Side-chain substitutions in a minibinder against a bacterial protein-glutamate methylesterase

The target was a bacterial protein-glutamate methylesterase.

Target sequence: MAVGASAGGHRALRTVISRLPADYPLPLLVVQHLHSGDEGGFARGLEHVSALSVVTPCDKQSIEAGRIYVAPANYHMLIEWDRSIALSTDPRVKWSRPSIDVLFDSAARVYRESLAAVILTGANDDGAEGMQAIRDVGGMTIAQDPGTAESPRMPQAAIDAAAIDSVLSLEGIAELLLGLGMGSTAKGRGTE

Starting binder sequence: EPPPPEAFMTDDDIRLSLVDYLGDKSKDMKKALEKEDNAEAIAKELEKYDVPDVYKRMLKRLQ

The two are predicted to dock like this:
């Protein structure tokens, strides 16, 4: 599962992630637009409200079930085809490193139709192109309702660029993610 | 020119980032500040440390 956020994302991500139980089976791959001086504080803030382990990945780290991987400031986080994480110092995308589009594009190529992607509050359109790439491979696309977003531009841009399966409040997104985790043991996809 | 790092943060993002920064310095202080999320309490506690300029700019924006 891939999640992207920017302006307003510190609280939005806490709201969603705090709802996930300790036995949640799906891995989460998180990009928050971070200031270059963040030395892991954002990830530790998430860990304090999370029943799941929150990991700042190393290059070549394998993705394991039930863990939250947060892209570190100053690196792009990419998913390799062997389902490991690559960290890159390639140029910033729309002034950001990490970039949501970089995560979404790479995750779409690897996970394809098994990918669910969430775009939350933010002040630019990073993630919109990546959301279209996820849709094109049959992945599930979820956007925060711009009317509930602290900064609506990011979710609105994704909605404008791609066919979004679900447009939901933060609480609705948390409930959808819980349902996906419970459904992961029974083969079947219910979208709300 | 590139925007300053805090330009993509809301005031709430800034408060949470500052609280998380202080939590790295003292766990007890982090818990106290989480209950009282205001700029004056954060500013008072940050005075005890030599903080990077980005956090000083964040604090100034909240004041």
């Amino acid at each position: 599962m891939a999640v992207g956020a920017s302006a307003g994302g510190h609280r939005a991500l806490r709201t969603v992630i705090s709802r996930l139980p300790a036995d949640y089976p799906l891995p989460l791959l998180v990009v928050q637009h971070l200031h270059s001086g963040d030395e892991g504080g954002f990830a530790r803030g998430l860990e304090h409200v999370s029943a799941l382990s929150v990991v700042t990945p190393c290059d070549k780290q394998s993705i394991e079930a039930g863990r939250i991987y947060v892209a570190p400031a100053n690196y792009h986080m990419l998913i390799e085809w062997d389902r490991s994480i690559a960290l890159s110092t390639d140029p910033r995308v729309k002034w950001s490193r990490p970039s949501i589009d970089v995560l979404f594009d790479s995750a779409a190529r690897v996970y394809r139709e098994s990918l669910a992607a969430v775009i939350l509050t933010g002040a630019n359109d990073d993630g919109a192109e990546g959301m279209q790439a996820i849709r094109d491979v049959g992945g599930m696309t979820i956007a925060q309702d711009p009317g509930t977003a602290e900064s609506p531009r990011m979710p609105q841009a994704a909605i404008d660029a791609a066919a979004i399966d679900s447009v939901l409040s933060l609480e609705g997104i948390a409930e959808l993610l819980l349902g996906l985790g419970m459904g992961s043991t029974a083969k079947g996809r219910g979208t709300e | 020119e590139p925007p300053p790092p805090e330009a993509f943060m809301t005031d709430d993002d800034i408060r949470l980032s500052l609280v998380d920064y202080l939590g790295d310095k003292s766990k007890d202080m982090k818990k106290a500040l989480e209950k009282e999320d205001n700029a004056e309490a954060i500013a008072k506690e940050l005075e005890k440390y030599d903080v990077p300029d980005v956090y000083k700019r964040m604090l100034k924006r909240l004041q």

All structures here were predicted, and every verdict on binding was computed from their interfaces, not measured.

The first candidate carried Asp13→Gly in the binder's first helix. Asp13 lay against target Gly8 and His10 and hydrogen-bonded to the backbone of target Gly8, Gly9 and His10. The calculation disfavored the substitution, and the starting design remained the incumbent. The candidate could not be placed reliably on the target. A carboxylate is well suited to the exposed backbone NH groups where a loop enters a helix, so removing it probably removed an anchor.

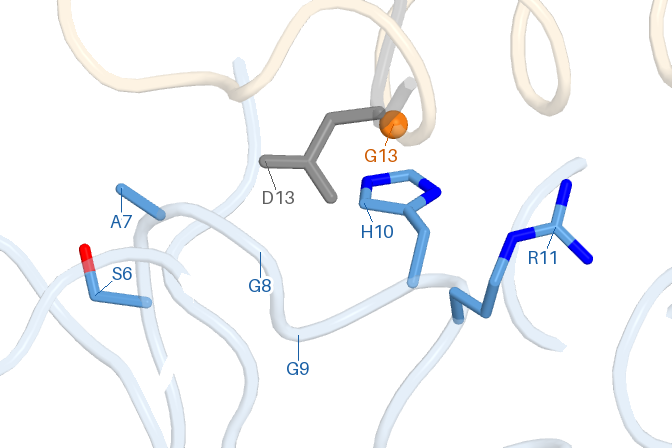
Asp13→Gly overlaid on the incumbent's pose near target Gly8, Gly9 and His10, with the old side chain in gray, the new residue in orange and target residues in blue. The close-ups each come from a single predicted structure, whose polar contacts are dashed; the text follows the consensus of the predictions, so the two can differ.

Tyr21→Glu altered a residue of the same helix that had no consistent contact with the target. The calculation showed no real preference, and the incumbent was kept. Glu21 touched target Glu39, hydrogen-bonded to the backbone of target Glu39 and Gly41, and formed a salt bridge with target Arg44. However, it also brought negative charge near target Asp38 and Glu39, and binder Asp24 lost its own bridge to Arg44. Gains and losses apparently canceled.

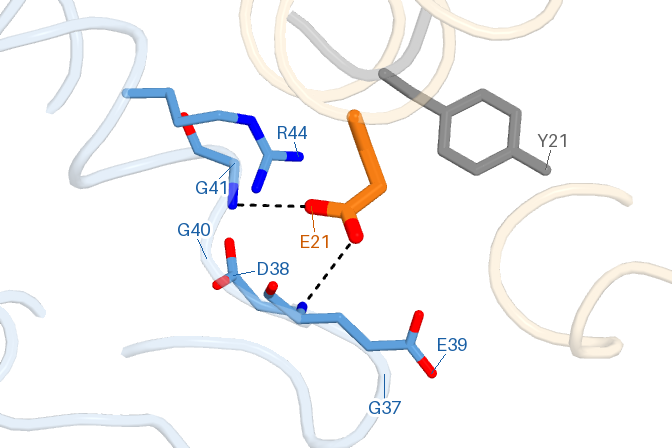
Tyr21→Glu with target Asp38, Glu39, Gly41 and Arg44.

Next came Asp12→Tyr. Binder Asp12 rested against target Arg11 and formed a salt bridge with it, although it also sat near the like charge of target Glu150. This candidate was disfavored by the calculation. No dependable model of the complex emerged, which suggested that pairing with Arg11 was worth more than relief from Glu150, or that the site could not accommodate a ring.

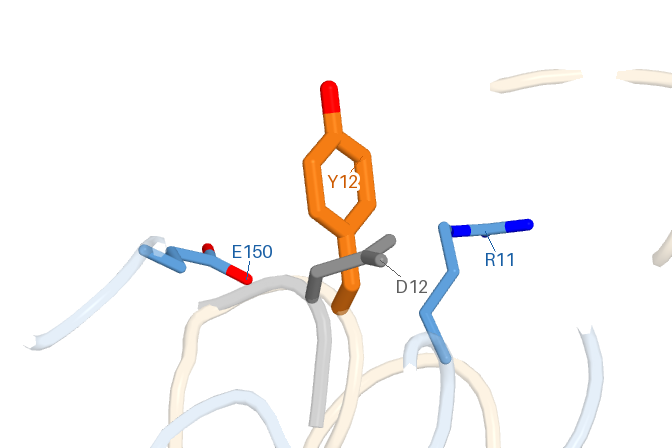
Asp12→Tyr overlaid on the incumbent's pose beside target Arg11 and Glu150.

Asp12→Trp/Leu16→Glu/Asp20→Gly changed successive turns of the first helix. Asp12 paired with target Arg11, Leu16 packed against target His10, Arg11 and Arg14, and Asp20 touched target Gly41 while forming a salt bridge with target Arg14. The calculation disfavored the combination, leaving its position on the target uncertain. Lost charge pairs, lost nonpolar packing and a helix-weakening glycine were all plausible causes. They could not be separated, although the result resembled that of the previous aromatic residue at position 12.

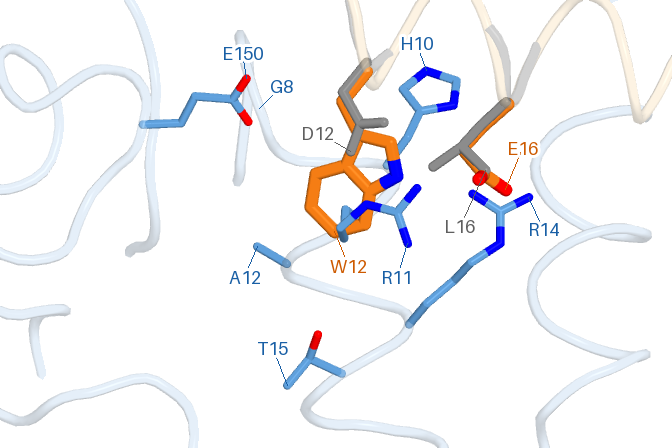
The Asp12→Trp and Leu16→Glu substitutions overlaid on the incumbent's pose near target His10, Arg11, Arg14 and Glu150.

Asp24→Glu lengthened a binder side chain that formed a salt bridge with target Arg44. The candidate came out about level with the incumbent and was not adopted. Glu24 kept the bridge and added packing against Arg44, but its charge approached that of target Glu39. An acid here seemed to meet attraction and repulsion together.

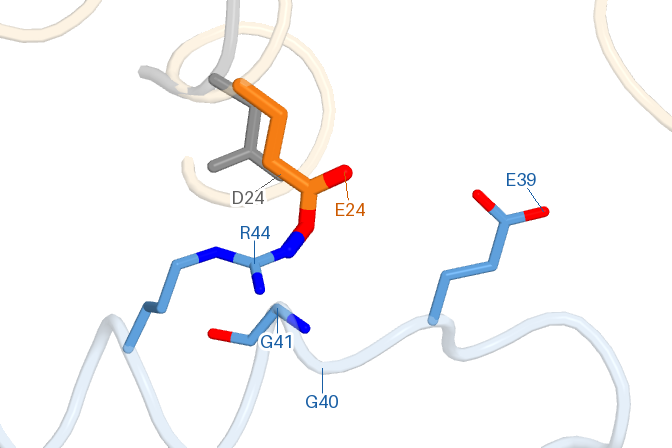
Asp24→Glu with target Glu39, Gly40, Gly41 and Arg44.

The same substitution reappeared in Met9→Ser/Asp24→Glu/Lys30→Tyr. Met9, in the loop before the binder's first helix, only grazed target His10; Asp24 paired with target Arg44; and Lys30, in the second helix, made no regular contact. The set was disfavored by the calculation and gave no trustworthy bound arrangement. Because Glu24 had been tolerated alone, suspicion fell on the other substitutions or on the combination, but the sparse contacts of Met9 and Lys30 offered no explanation.

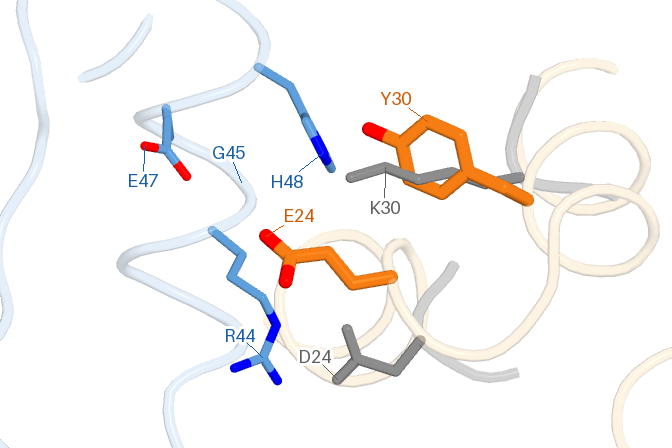
The Lys30→Tyr and Asp24→Glu substitutions overlaid on the incumbent's pose near target Arg44, Gly45, Glu47 and His48.

Asp13→Asn placed an amide where the binder's carboxylate had hydrogen-bonded to the backbone of target Gly8, Gly9 and His10. The calculation disfavored it. As with glycine, the binder found no well-defined place on the target. Asparagine nearly matches aspartate in shape, but it is neutral and exchanges an acceptor oxygen for a donor NH₂ group. Together, the two results implied that this site needed the carboxylate itself.

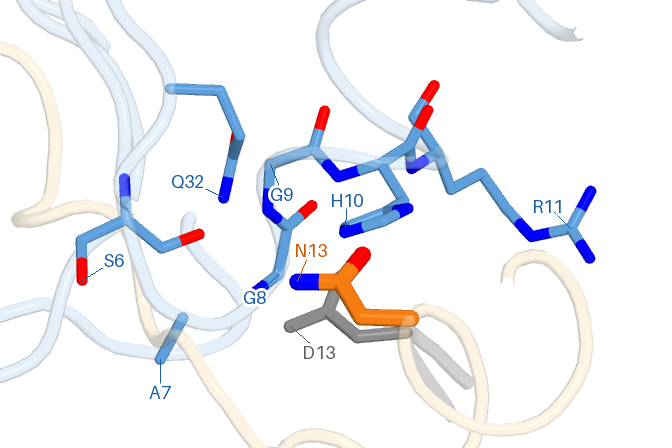
Asp13→Asn overlaid on the incumbent's pose beside target Gly8, Gly9 and His10.

In Asp20→Thr, a small neutral residue replaced the binder aspartate that paired with target Arg14 and touched target Gly41. This was neither favored nor disfavored to any clear degree, and the starting design stayed in place. Thr20 hydrogen-bonded to Arg14. Either that bond was an adequate replacement or the salt bridge had contributed little; in contrast to position 13, the charge appeared dispensable.

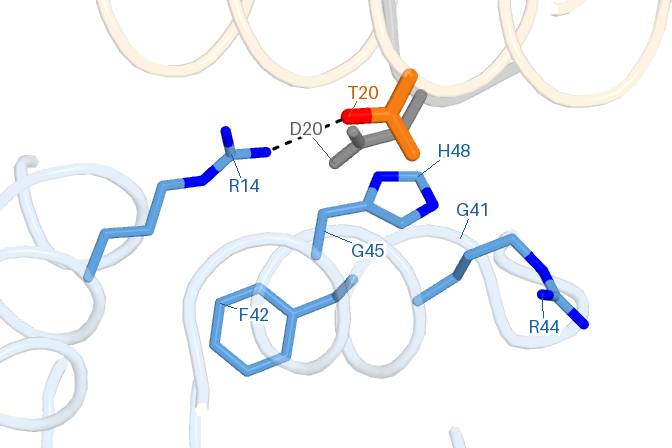
Asp20→Thr with target Arg14, Gly41, Phe42 and Gly45.

Asp24→Met exchanged the binder's acidic partner for target Arg44 for a flexible, nonpolar side chain. The calculation favored this candidate, which became the incumbent. Met24 packed against target Glu39 and Gly40. Elsewhere, binder Met29 came to rest on target Arg44 and Gly45, and binder Asp13 gained a hydrogen bond to target His10. Methionine could cover the backbone left exposed by a glycine without bringing charge near Glu39, which probably served better than the salt bridge made by either acid.

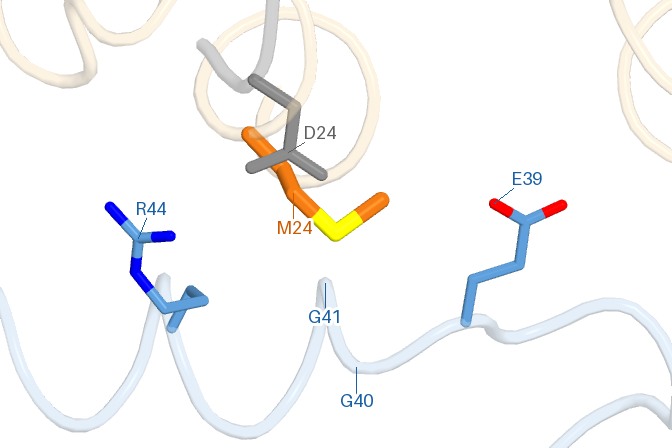
Asp24→Met with target Glu39, Gly40, Gly41 and Arg44.

Pro5→Ser/Asp20→Trp/Leu33→Phe was then built on the Met24 design. Pro5, in the binder's N-terminal loop, touched target His35; Asp20 contacted target Arg14 and Gly41; and Leu33, in the second helix, lay against target His48. Favored by the calculation, this candidate took over as incumbent with all three substitutions.

Ser5 kept the His35 contact and hydrogen-bonded to both the side chain and the backbone of target Ser36. Trp20 spread across target His10, Arg14, Phe42, Gly45 and Leu46, while Phe33 reached target Val49 as well as His48. Binder Ser17 also gained contact with target His10 and binder Tyr21 hydrogen-bonded to target Glu39, although binder Asp13 no longer packed on His10, nor Leu16 on Arg14. Both the broader nonpolar burial and the new hydrogen bonds may have helped, and this comparison could not divide the credit.

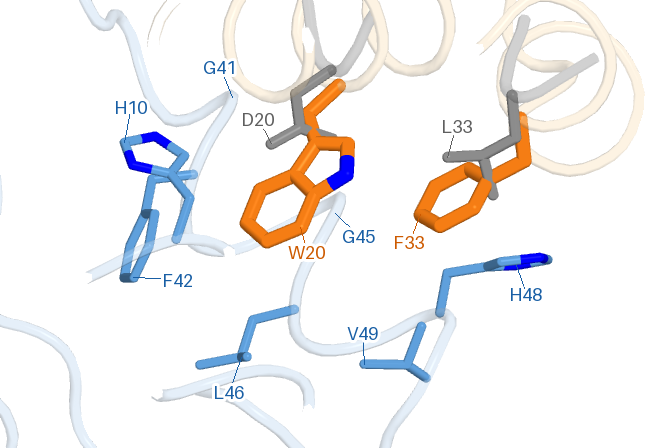
The Asp20→Trp and Leu33→Phe substitutions with target His10, Phe42, Gly45, Leu46, His48 and Val49.

Leu16→Val shortened a binder side chain that now packed against target His10 and Arg11. The substitution was disfavored by the calculation. Val16 reached only His10. Binder Ser17 also lost its packing on target His10 and its hydrogen bond to target His35, and binder Val54 drew away from target Gly37. Valine was probably too short to span the site, and its β-branched shape is also less suited to a helix.

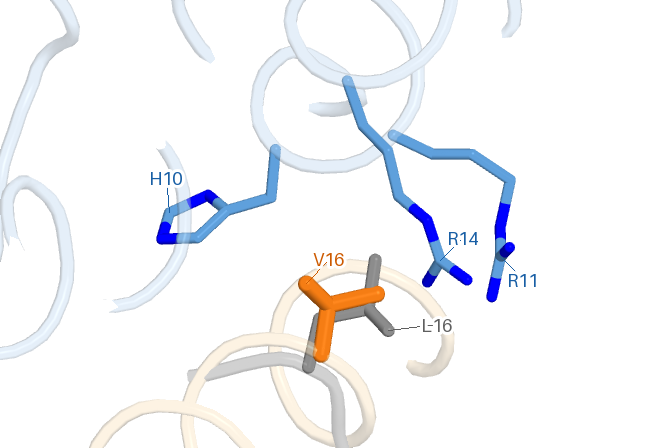
Leu16→Val with target His10, Arg11 and Arg14.

Leu16→Tyr put a larger residue against the same target pair, His10 and Arg11. The calculation disfavored this too, so leucine was retained. Tyr16 kept both contacts and added a hydrogen bond to Arg11, but binder Glu36 lost its salt bridge to that arginine, and binder Val54 again left target Gly37. The ring may have disturbed the neighboring contacts. Taken with the valine result, this suggested a site matched to leucine's intermediate size.

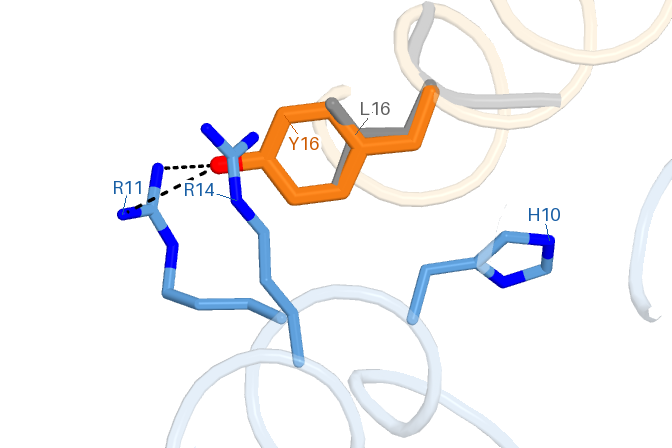
Leu16→Tyr with target His10, Arg11 and Arg14.

Phe8→Ala/Met24→Gln/Met29→Gln replaced three nonpolar binder residues. Phe8 made only glancing contact with target Ala7. Met24 by now covered target Glu39, Gly40, Gly41 and Arg44, and Met29 covered target Arg44, Gly45 and His48. This candidate was strongly disfavored, and the calculation yielded no credible docking for it. Glutamine has roughly the reach of methionine, but its amide is costly to bury without hydrogen-bond partners. That may have weakened the packing, though loss of the Phe8 ring could equally have unsettled the binder's loop.

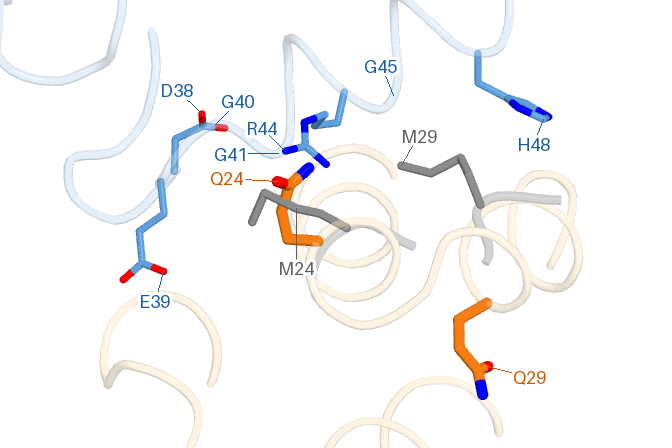
Met24→Gln and Met29→Gln overlaid on the incumbent's pose near target Glu39, Gly40, Gly41, Arg44, Gly45 and His48.

Val54→Thr exchanged a methyl group for a hydroxyl in the binder's fourth helix, where valine packed against target His35 and Gly37. The calculation favored it by a wide margin, making it the new incumbent. Thr54 preserved both contacts and added a hydrogen bond to His35. Binder Glu6 also met His35, and binder Pro52 settled against target Gly37 and Glu39. Binder Asp13 lost its bond to the target His10 backbone, Ser17 its bond to His35, and Tyr55 its contact with Gly37. Threonine probably succeeded by offering the histidine a polar partner while keeping valine's shape.

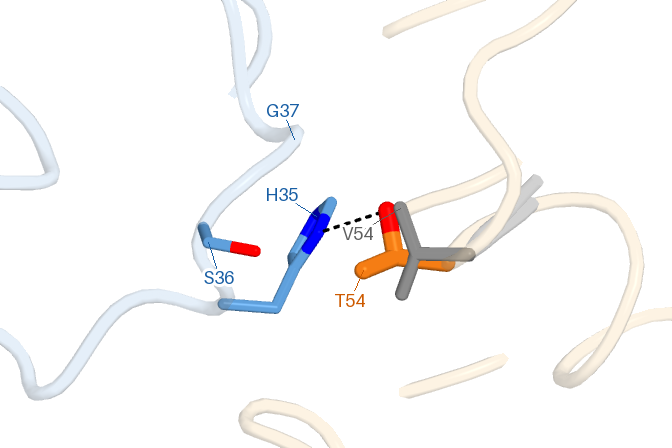
Val54→Thr with target His35, Ser36 and Gly37.

Ser5→Ala removed the hydroxyl from the binder residue that touched target His35 and Ser36 and hydrogen-bonded to the latter. It was heavily disfavored by the calculation, and serine stayed. Ala5 kept only the His35 contact. Binder Glu6 left His35 and binder Phe8 left target Ser6 and Ala7, while binder Trp20 regained contact with target Arg14. The bonds to Ser36 thus appeared to hold a whole stretch of the binder's loop in place. This isolated the value of Ser5 relative to alanine, but left the individual contributions of Trp20 and Phe33 unresolved.

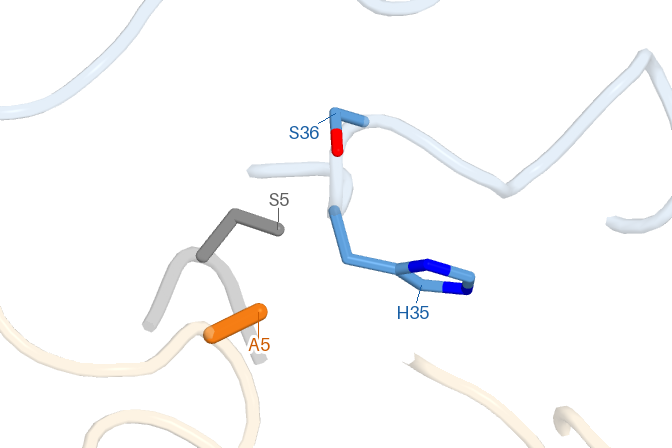
Ser5→Ala with target His35 and Ser36.

The best design overall carried Pro5→Ser/Asp20→Trp/Asp24→Met/Leu33→Phe/Val54→Thr. It was strongly favored over the starting design, and its interface was predicted with confidence.

Final binder sequence: EPPPSEAFMTDDDIRLSLVWYLGMKSKDMKKAFEKEDNAEAIAKELEKYDVPDTYKRMLKRLQ

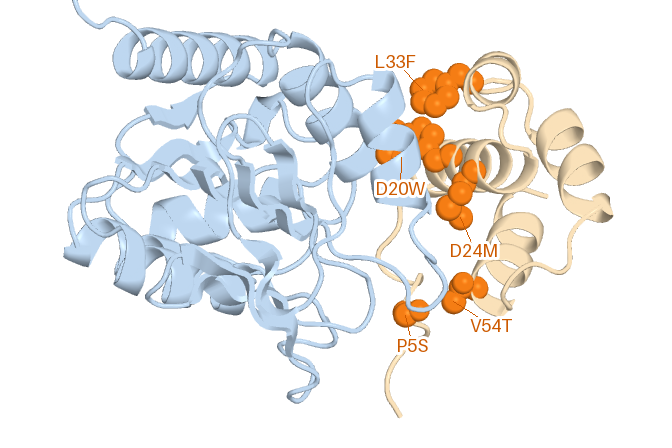
The final complex, with the target in pale blue, the binder in pale orange and the side chains that differ from the start as orange spheres.

For this target, the predictions favored precise polar anchors around a largely nonpolar center. The anchors were binder Asp13 on the backbone of target Gly8 and Gly9, binder Asp12 beside target Arg11, and small hydroxyl-bearing residues at binder positions 5 and 54, facing target Ser36 and His35. In the center, leucine was preferred at position 16 against target His10 and Arg11, and methionine over either acid at position 24 against target Glu39 to Gly41 and Arg44. Binder Trp20, Met29 and Phe33 covered the target helix from Phe42 to Val49, although none was tested alone.

The calculations argued against removing the charge at binder position 13, placing an aromatic ring at 12, using valine or tyrosine at 16, or losing the hydroxyl at 5. They also disfavored making both methionines polar while trimming Phe8. Introducing glutamate near target Asp38 and Glu39 brought no predicted gain, even when it paired with Arg44. The favored designs instead covered that surface with uncharged side chains and supplied hydroxyl partners to the neighboring His35–Ser36 loop.